Substitutions in a minibinder against a Streptomyces DUF4232 protein

The target is a DUF4232 domain-containing protein from an unclassified Streptomyces, possibly just one domain of it. Every structure and binding effect described here is computed, not measured.

Target sequence: MTFTASPAEPTTSSYLLKVTNKTGKPCRVLGHPVVTFGALDGQAKKRGSAPGIEEAIRLAPGQSAYAGLMGGLKSGTSKTVSSIALTMDTESDLAQAPLKASTPGLTVATGNSVTAWMDNAEDALSL

Starting design: SRRPRTAKERLEVFERMLRKEMRNLKAAIDAGDEVRARMYAGKIIMYFKVLLPDILETYERELQ

The predicted pose of the binder on its target:
């Protein structure tokens, strides 16, 4: 799996998360990405519902899944981080190190959230 | 499994998303809500910077 986080909307510190199946076999991605913000405690809150295991997104080799990450609005209590770590649940039973991405100036507030995995970038960005 | 969207189908979704955020931006401006106005404008900018190029890649693959 490869992981990218593309800056999307700066006011809410929104990023488009993308993972691509680089293996030679189909895999499934389930639920929401588990995202941690730099060295901060906790993980991004879940936004929206995820399909059950029977409707999990299936990725053929070379295919991608997407999620929308929102750090939140700047405020007097918000914090800034320069990276995120992604943990994902796949059909593989291999222990995987968290996948990291650089996020210079990412604002983290109580309104942070991440969508479930989705088939299309536009779906992830519309939630 | 489901079928991938064509570039045209993705563009139709893009157009609906854009129309929605345009309405939201106008309403925020009318309400004097500067924070929300900046957020909605940022979403519109993001759709063009991130989403539209991705849709174009789908179209280019369809031409091959």
């Amino acid at each position: 799996m490869t992981f990218t986080a593309s800056p999307a909307e700066p006011t809410t510190s929104s990023y488009l998360l993308k993972v691509t199946n680089k293996t030679g076999k189909p895999c499934r991605v389930l639920g929401h990405p588990v995202v941690t913000f730099g060295a901060l405690d906790g993980q991004a809150k879940k936004r929206g519902s995820a399909p059950g295991i029977e409707e999990a997104i299936r990725l053929a080799p070379g295919q991608s899944a997407y999620a929308g990450l929102m750090g939140g609005l700047k405020s007097g209590t918000s914090k800034t981080v320069s990276s995120i770590a992604l943990t994902m649940d796949t059909e593989s039973d291999l222990a995987q190190a968290p996948l990291k991405a650089s996020t210079p100036g990412l604002t983290v507030a109580t309104g942070n959230s991440v969508t479930a995995w989705m088939d299309n970038a536009e779906d992830a960005l519309s939630l | 499994s489901r079928r991938p969207r064509t570039a045209k189908e993705r563009l139709e979704v893009f157009e609906r998303m854009l129309r929605k955020e345009m309405r939201n931006l106008k309403a925020a401006i009318d309400a004097g809500d500067e924070v929300r106005a900046r957020m909605y404008a940022g979403k519109i900018i993001m759709y063009f910077k991130v989403l539209l190029p991705d849709i174009l890649e789908t179209y280019e693959r369809e031409l091959q």

The 64-residue binder meets the target with a leading loop and two helices. Its Arg2, Arg5 and Arg10 form salt bridges with an acidic stretch comprising the target's Asp119, Glu122 and Asp123. The binder's Val13 and Met17, on helix 1, and Leu51, on helix 2, lie against the target helix spanning Ala121 to Ser126. Also on helix 2, Lys43 meets the target's Glu9, and Met46 meets Ala8 and Leu125. Substitutions always refer to the binder.

Step 1. K43R with L51F underperforms the starting design in silico. Lys43 lies against the target's Glu9, and Leu51 against Ala121, Glu122 and Leu125, but the variant cannot be placed reliably. Arginine keeps the charge, while phenylalanine may be too bulky; neither can be blamed alone.

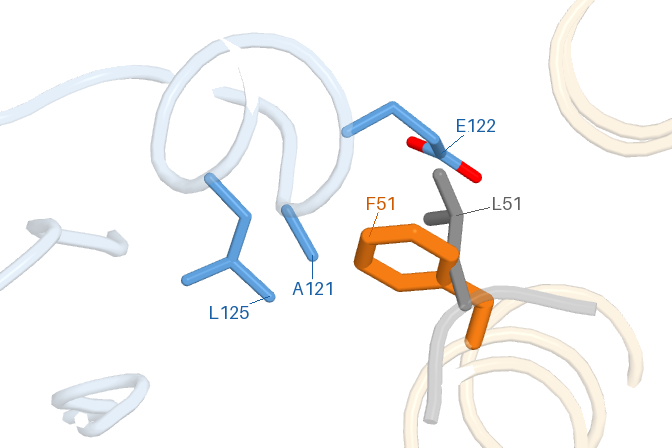
L51F beside target Ala121, Glu122 and Leu125, with the old side chain gray, the new one orange and target residues blue. Each close-up shows one of several predicted models, with close polar atoms joined by dashes; some don't hold up in repeat predictions, and the text doesn't count them.

Step 2. K20L leaves the score essentially unchanged and is not kept. Neither lysine nor leucine at this helix 1 position makes lasting contact with the target, which probably explains the indifference.

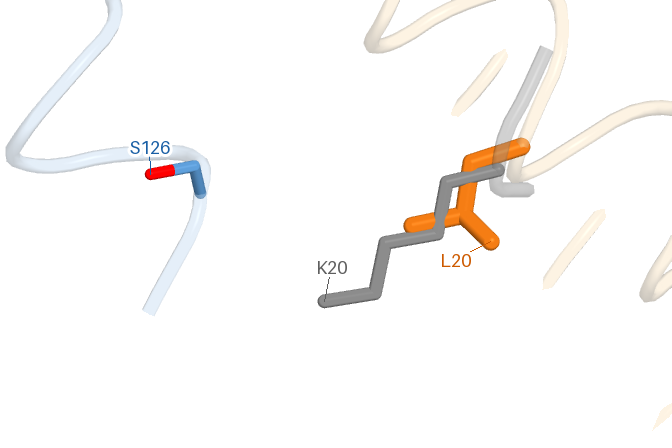
K20L with target Ser126.

Step 3. R2N is predicted to be tolerated, with no clear gain, so the starting design stays. The salt bridge to the target's Asp119 disappears, and Asn2 only brushes Arg58. This ion pair near the binder's tip seems dispensable.

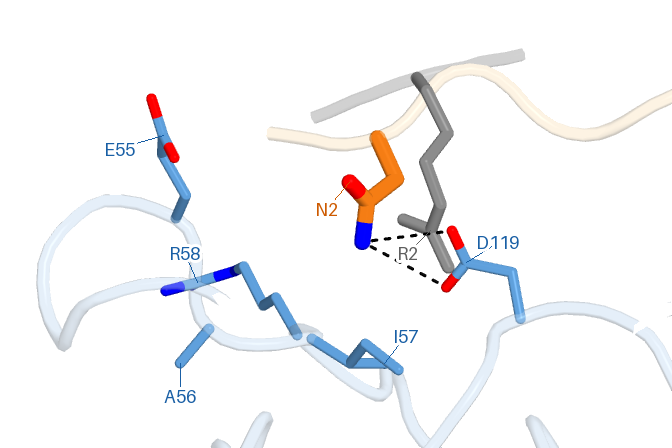
R2N with target Ile57, Arg58 and Asp119.

Step 4. R10E with L51M is inferior by the score. No dependable binding geometry emerges. Glutamate replaces the partner of the target's Glu122 with a like charge, plausibly causing repulsion, but the simultaneous change to the Leu51 contact clouds the cause.

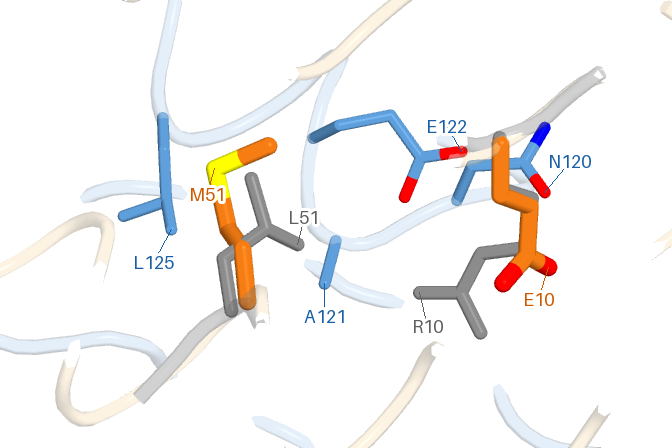
R10E and L51M, overlaid on the earlier design's pose, with target Asn120, Ala121, Glu122 and Leu125.

Step 5. Y47E with L51M is predicted to be damaging. Again the binder's placement is uncertain. Tyr47 only grazes the target's Leu125, and a carboxylate may be unwelcome beside that nonpolar side chain, although losing Leu51 could equally be responsible.

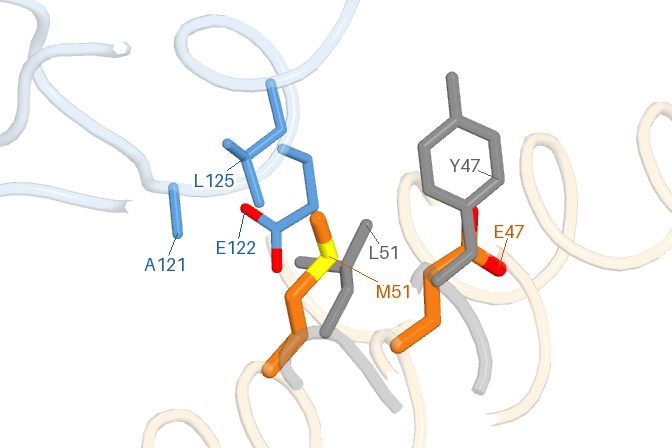
Y47E and L51M with target Ala121, Glu122 and Leu125.

Step 6. M46V with V50I outperforms the starting design in silico and becomes the best design so far. Val46 keeps methionine's contact with the target's Ala8 but gives up Leu125. Ile50 rests against Ser6, whereas valine only skims Pro7 and Leu16. These branched side chains may fit the target strand more closely, though their contributions cannot be separated.

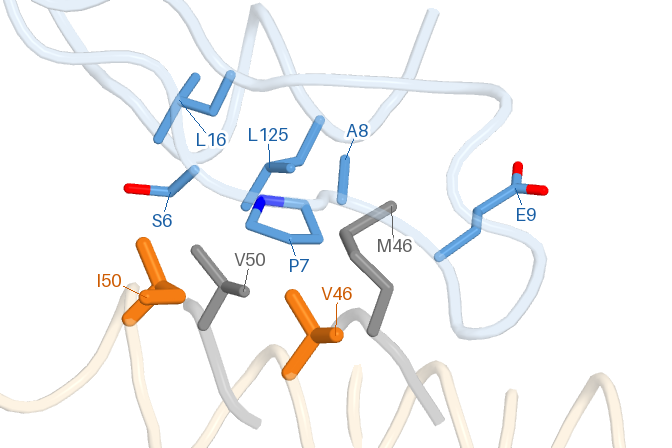
M46V and V50I with target Ser6, Pro7, Ala8, Leu16 and Leu125.

Step 7. D54L is predicted to bind much more tightly and is carried forward. In the preceding model, Asp54 forms a salt bridge with the target's Lys18 and a hydrogen bond with Tyr66; Leu54 merely brushes Ala121. Elsewhere, the binder's Met39 settles against Thr11 and Thr12, and Met17 against Ser126, while Ile50 leaves Ser6 and Arg10 loses its close packing with Glu122. Leucine's own contact hardly explains the gain. Removing the charge may let the binder seat itself better.

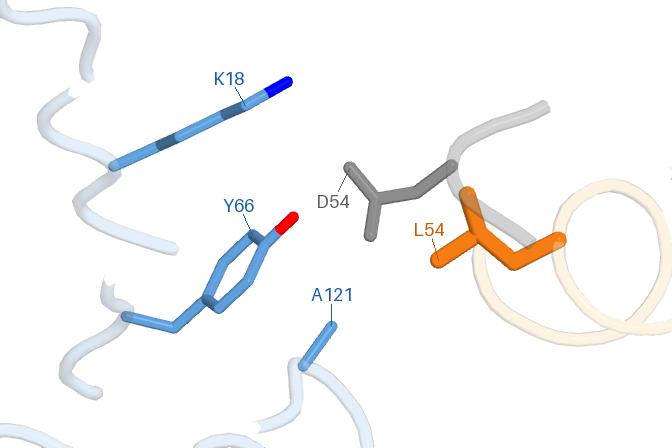
D54L with target Lys18, Tyr66 and Ala121.

Step 8. R2Y with M17F is far inferior by the score to the best design so far. Tyr2 lies against the target's Gln63 and Asp119, a closer contact than arginine now makes. Phe17 retains Glu122 and Ser126 but loses Leu125. A rigid ring may follow this helix less well than flexible methionine, though tyrosine could also contribute.

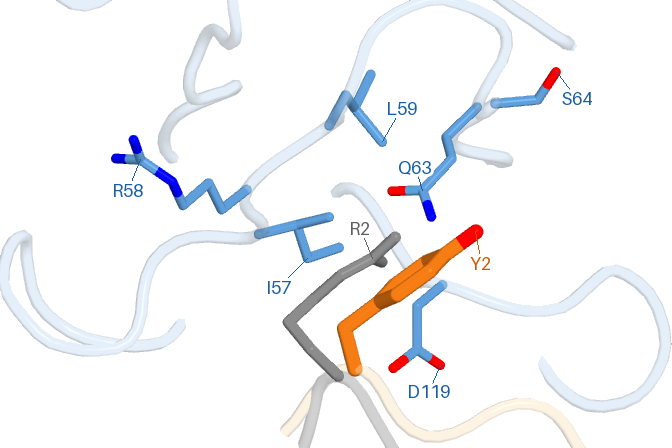
R2Y with target Ile57, Gln63 and Asp119.

Step 9. R5M with V35I is predicted to bind more weakly. Met5 still meets the target's Asn120 but cannot form arginine's salt bridges with Glu122 and Asp123. Ile35 keeps a slight contact with Thr11 and loses that with Leu73, while the binder's Met17 and Met39 slip off Leu125 and Thr11, respectively. The missing charge is a plausible cause.

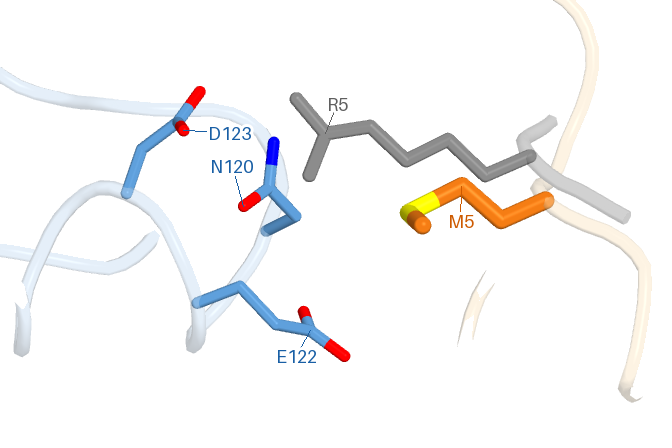
R5M with target Asn120, Glu122 and Asp123.

Step 10. R5E with R10Q underperforms badly in silico. The model finds no convincing position for the binder. Both arginines pair with the target's Glu122, and Arg5 also with Asp123, so reversing one charge and removing the other probably turns attraction into repulsion.

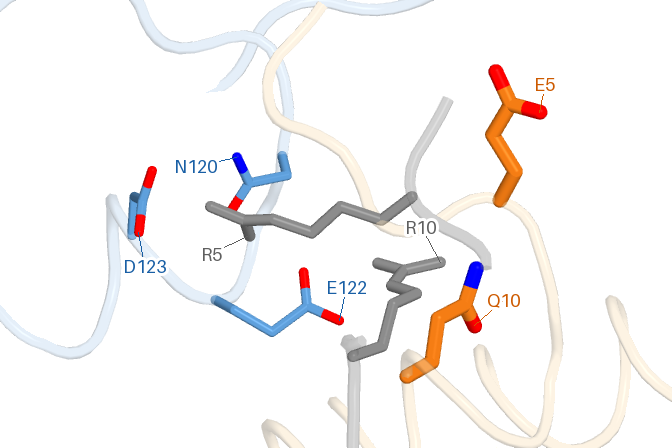
R5E and R10Q with target Asn120, Glu122 and Asp123.

Step 11. M39K with G42H is predicted to be strongly damaging. Lys39 keeps the target's Glu9 but loses Thr11 and Thr12, suggesting that methionine's uncharged chain suits this loop better. His42 reaches Pro10, but adds bulk where glycine leaves room. The binder's Met17 also loses Leu125.

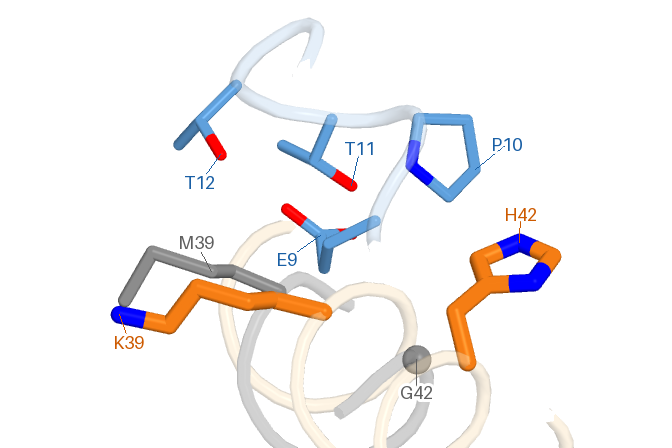
M39K and G42H with target Glu9, Pro10, Thr11 and Thr12.

Step 12. With R5M and V46G, predicted binding is much weaker. The salt bridges from position 5 vanish again, and Gly46 scarcely reaches the target's Ala8. The binder's Tyr47 gains contact with Leu125, while Met39 loses Thr11. The decline exceeds that in step 9, suggesting an added cost from glycine, which leaves a gap and tends to destabilize helices.

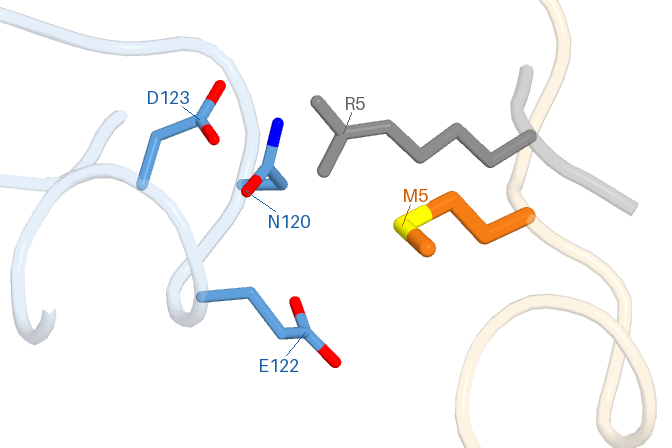
R5M with target Asn120, Glu122 and Asp123.

Step 13. R38I with Y47F scores as markedly inferior. Position 38 still grazes the target's Glu9 and Thr11, and position 47 loses only a faint contact with Ser126. The contacts do not explain so large a decline; lost long-range attraction between Arg38 and Glu9 is one possibility.

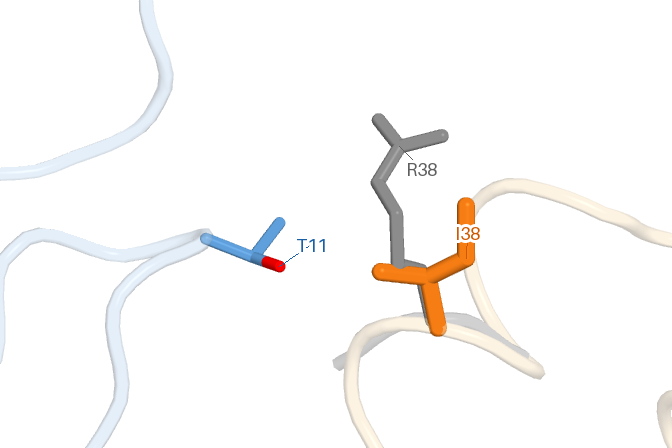
R38I with target Thr11.

Step 14. R2Q with R36Y is superior by the score and becomes the best design so far. Gln2 stays loosely near the target's Asp119. Tyr36 makes light contact with Leu73, whereas arginine has no lasting partner. An aromatic ring beside leucine is chemically reasonable, but the contacts are slight and neither substitution is tested alone.

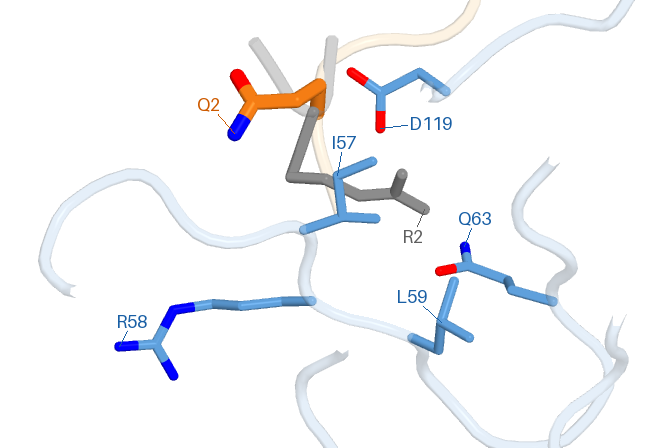
R2Q with target Ile57, Arg58 and Asp119.

Step 15. Y36R with M39Y is predicted to bind far more weakly. Restoring Arg36 removes the light contact with the target's Leu73. Tyr39, like lysine earlier, keeps Glu9 but loses Thr11 and Thr12. That repeated pattern suggests methionine fits this loop particularly well, although both variants carry a second substitution.

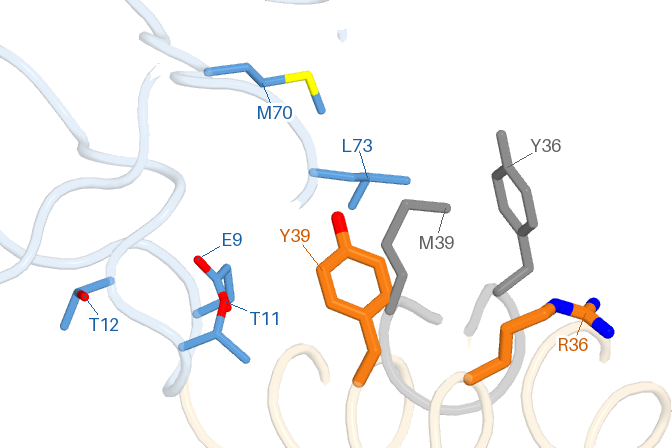
Y36R and M39Y with target Glu9, Thr11, Thr12 and Leu73.

Step 16. Y36I with R38T falls well behind in silico. Ile36 does not hold contact with the target's Leu73, and Thr38 remains marginally near Glu9 and Thr11. These small changes explain little. Losing the ring, losing the charge or straining helix 2 with beta-branched residues could each contribute.

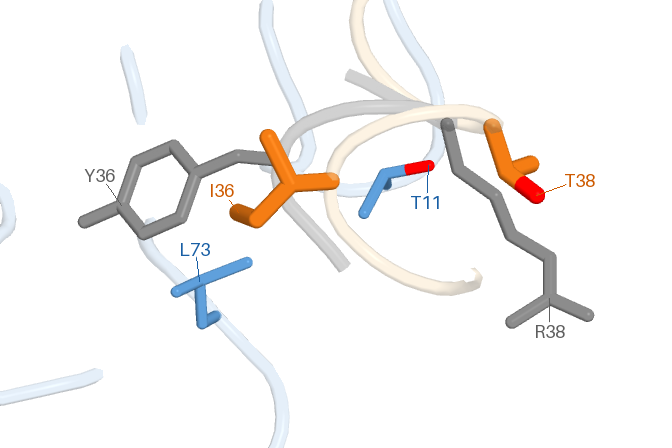
Y36I and R38T with target Thr11 and Leu73.

Step 17. R38S with Y47P is predicted to be severely damaging. Ser38 gains a hydrogen bond to the target's Thr11, but Pro47 loses tyrosine's light contacts with Leu125 and Ser126, and the binder's Lys43 leaves Glu9. Proline probably disrupts helix 2, and the charge at position 38 is again missing.

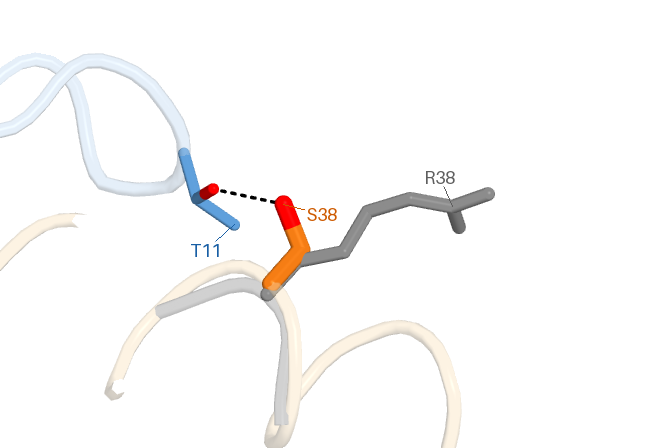
R38S with target Thr11.

Step 18. L51M underperforms by a wide margin in silico. Leucine contacts the target's Ala121, Glu122 and Leu125, whereas methionine retains only Glu122; the binder's Arg5 also rearranges. Hydrophobicity alone appears insufficient here, with leucine's branched shape fitting better. This isolated result suggests L51M also contributes to the declines in steps 4 and 5.

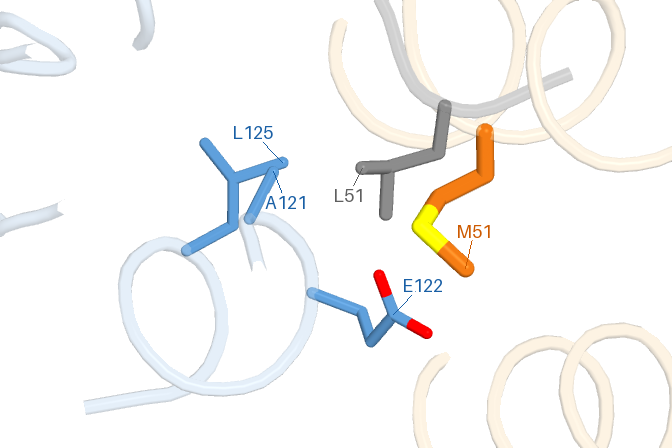
L51M with target Ala121, Glu122 and Leu125.

The best design overall comes from step 14 and carries R2Q, R36Y, M46V, V50I and D54L. It is far superior to the start by the score, and its interface is modelled with confidence.

Final design: SQRPRTAKERLEVFERMLRKEMRNLKAAIDAGDEVYARMYAGKIIVYFKILLPLILETYERELQ

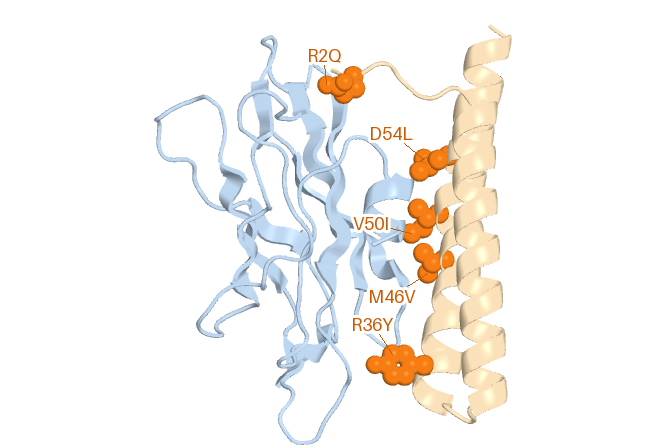
The final complex, with the target pale blue, the binder pale orange and side chains that differ from the start as orange spheres.

The predictions favor a binder that combines positive charge with closely fitted nonpolar side chains. At the target's helix, they favor Arg5 and Arg10 opposite the acidic Glu122 and Asp123 patch, with Val13, Met17 and Leu51 against the helix surface. At the target's Ala8 to Thr12 segment, they favor Met39, Lys43 and a compact Val46, with Arg38 nearby, while the binder's Val35 and Tyr36 border Leu73. Leucine is strongly preferred to aspartate at binder position 54, whereas positions 2 and 20 allow some variation.

The clearest change to avoid is methionine in place of Leu51. With the caution that the evidence comes from paired substitutions, the predictions also disfavor removing or reversing the charge at binder positions 5, 10 and 38, replacing Met17 with a ring or Met39 with lysine or tyrosine, and introducing glycine or proline into helix 2.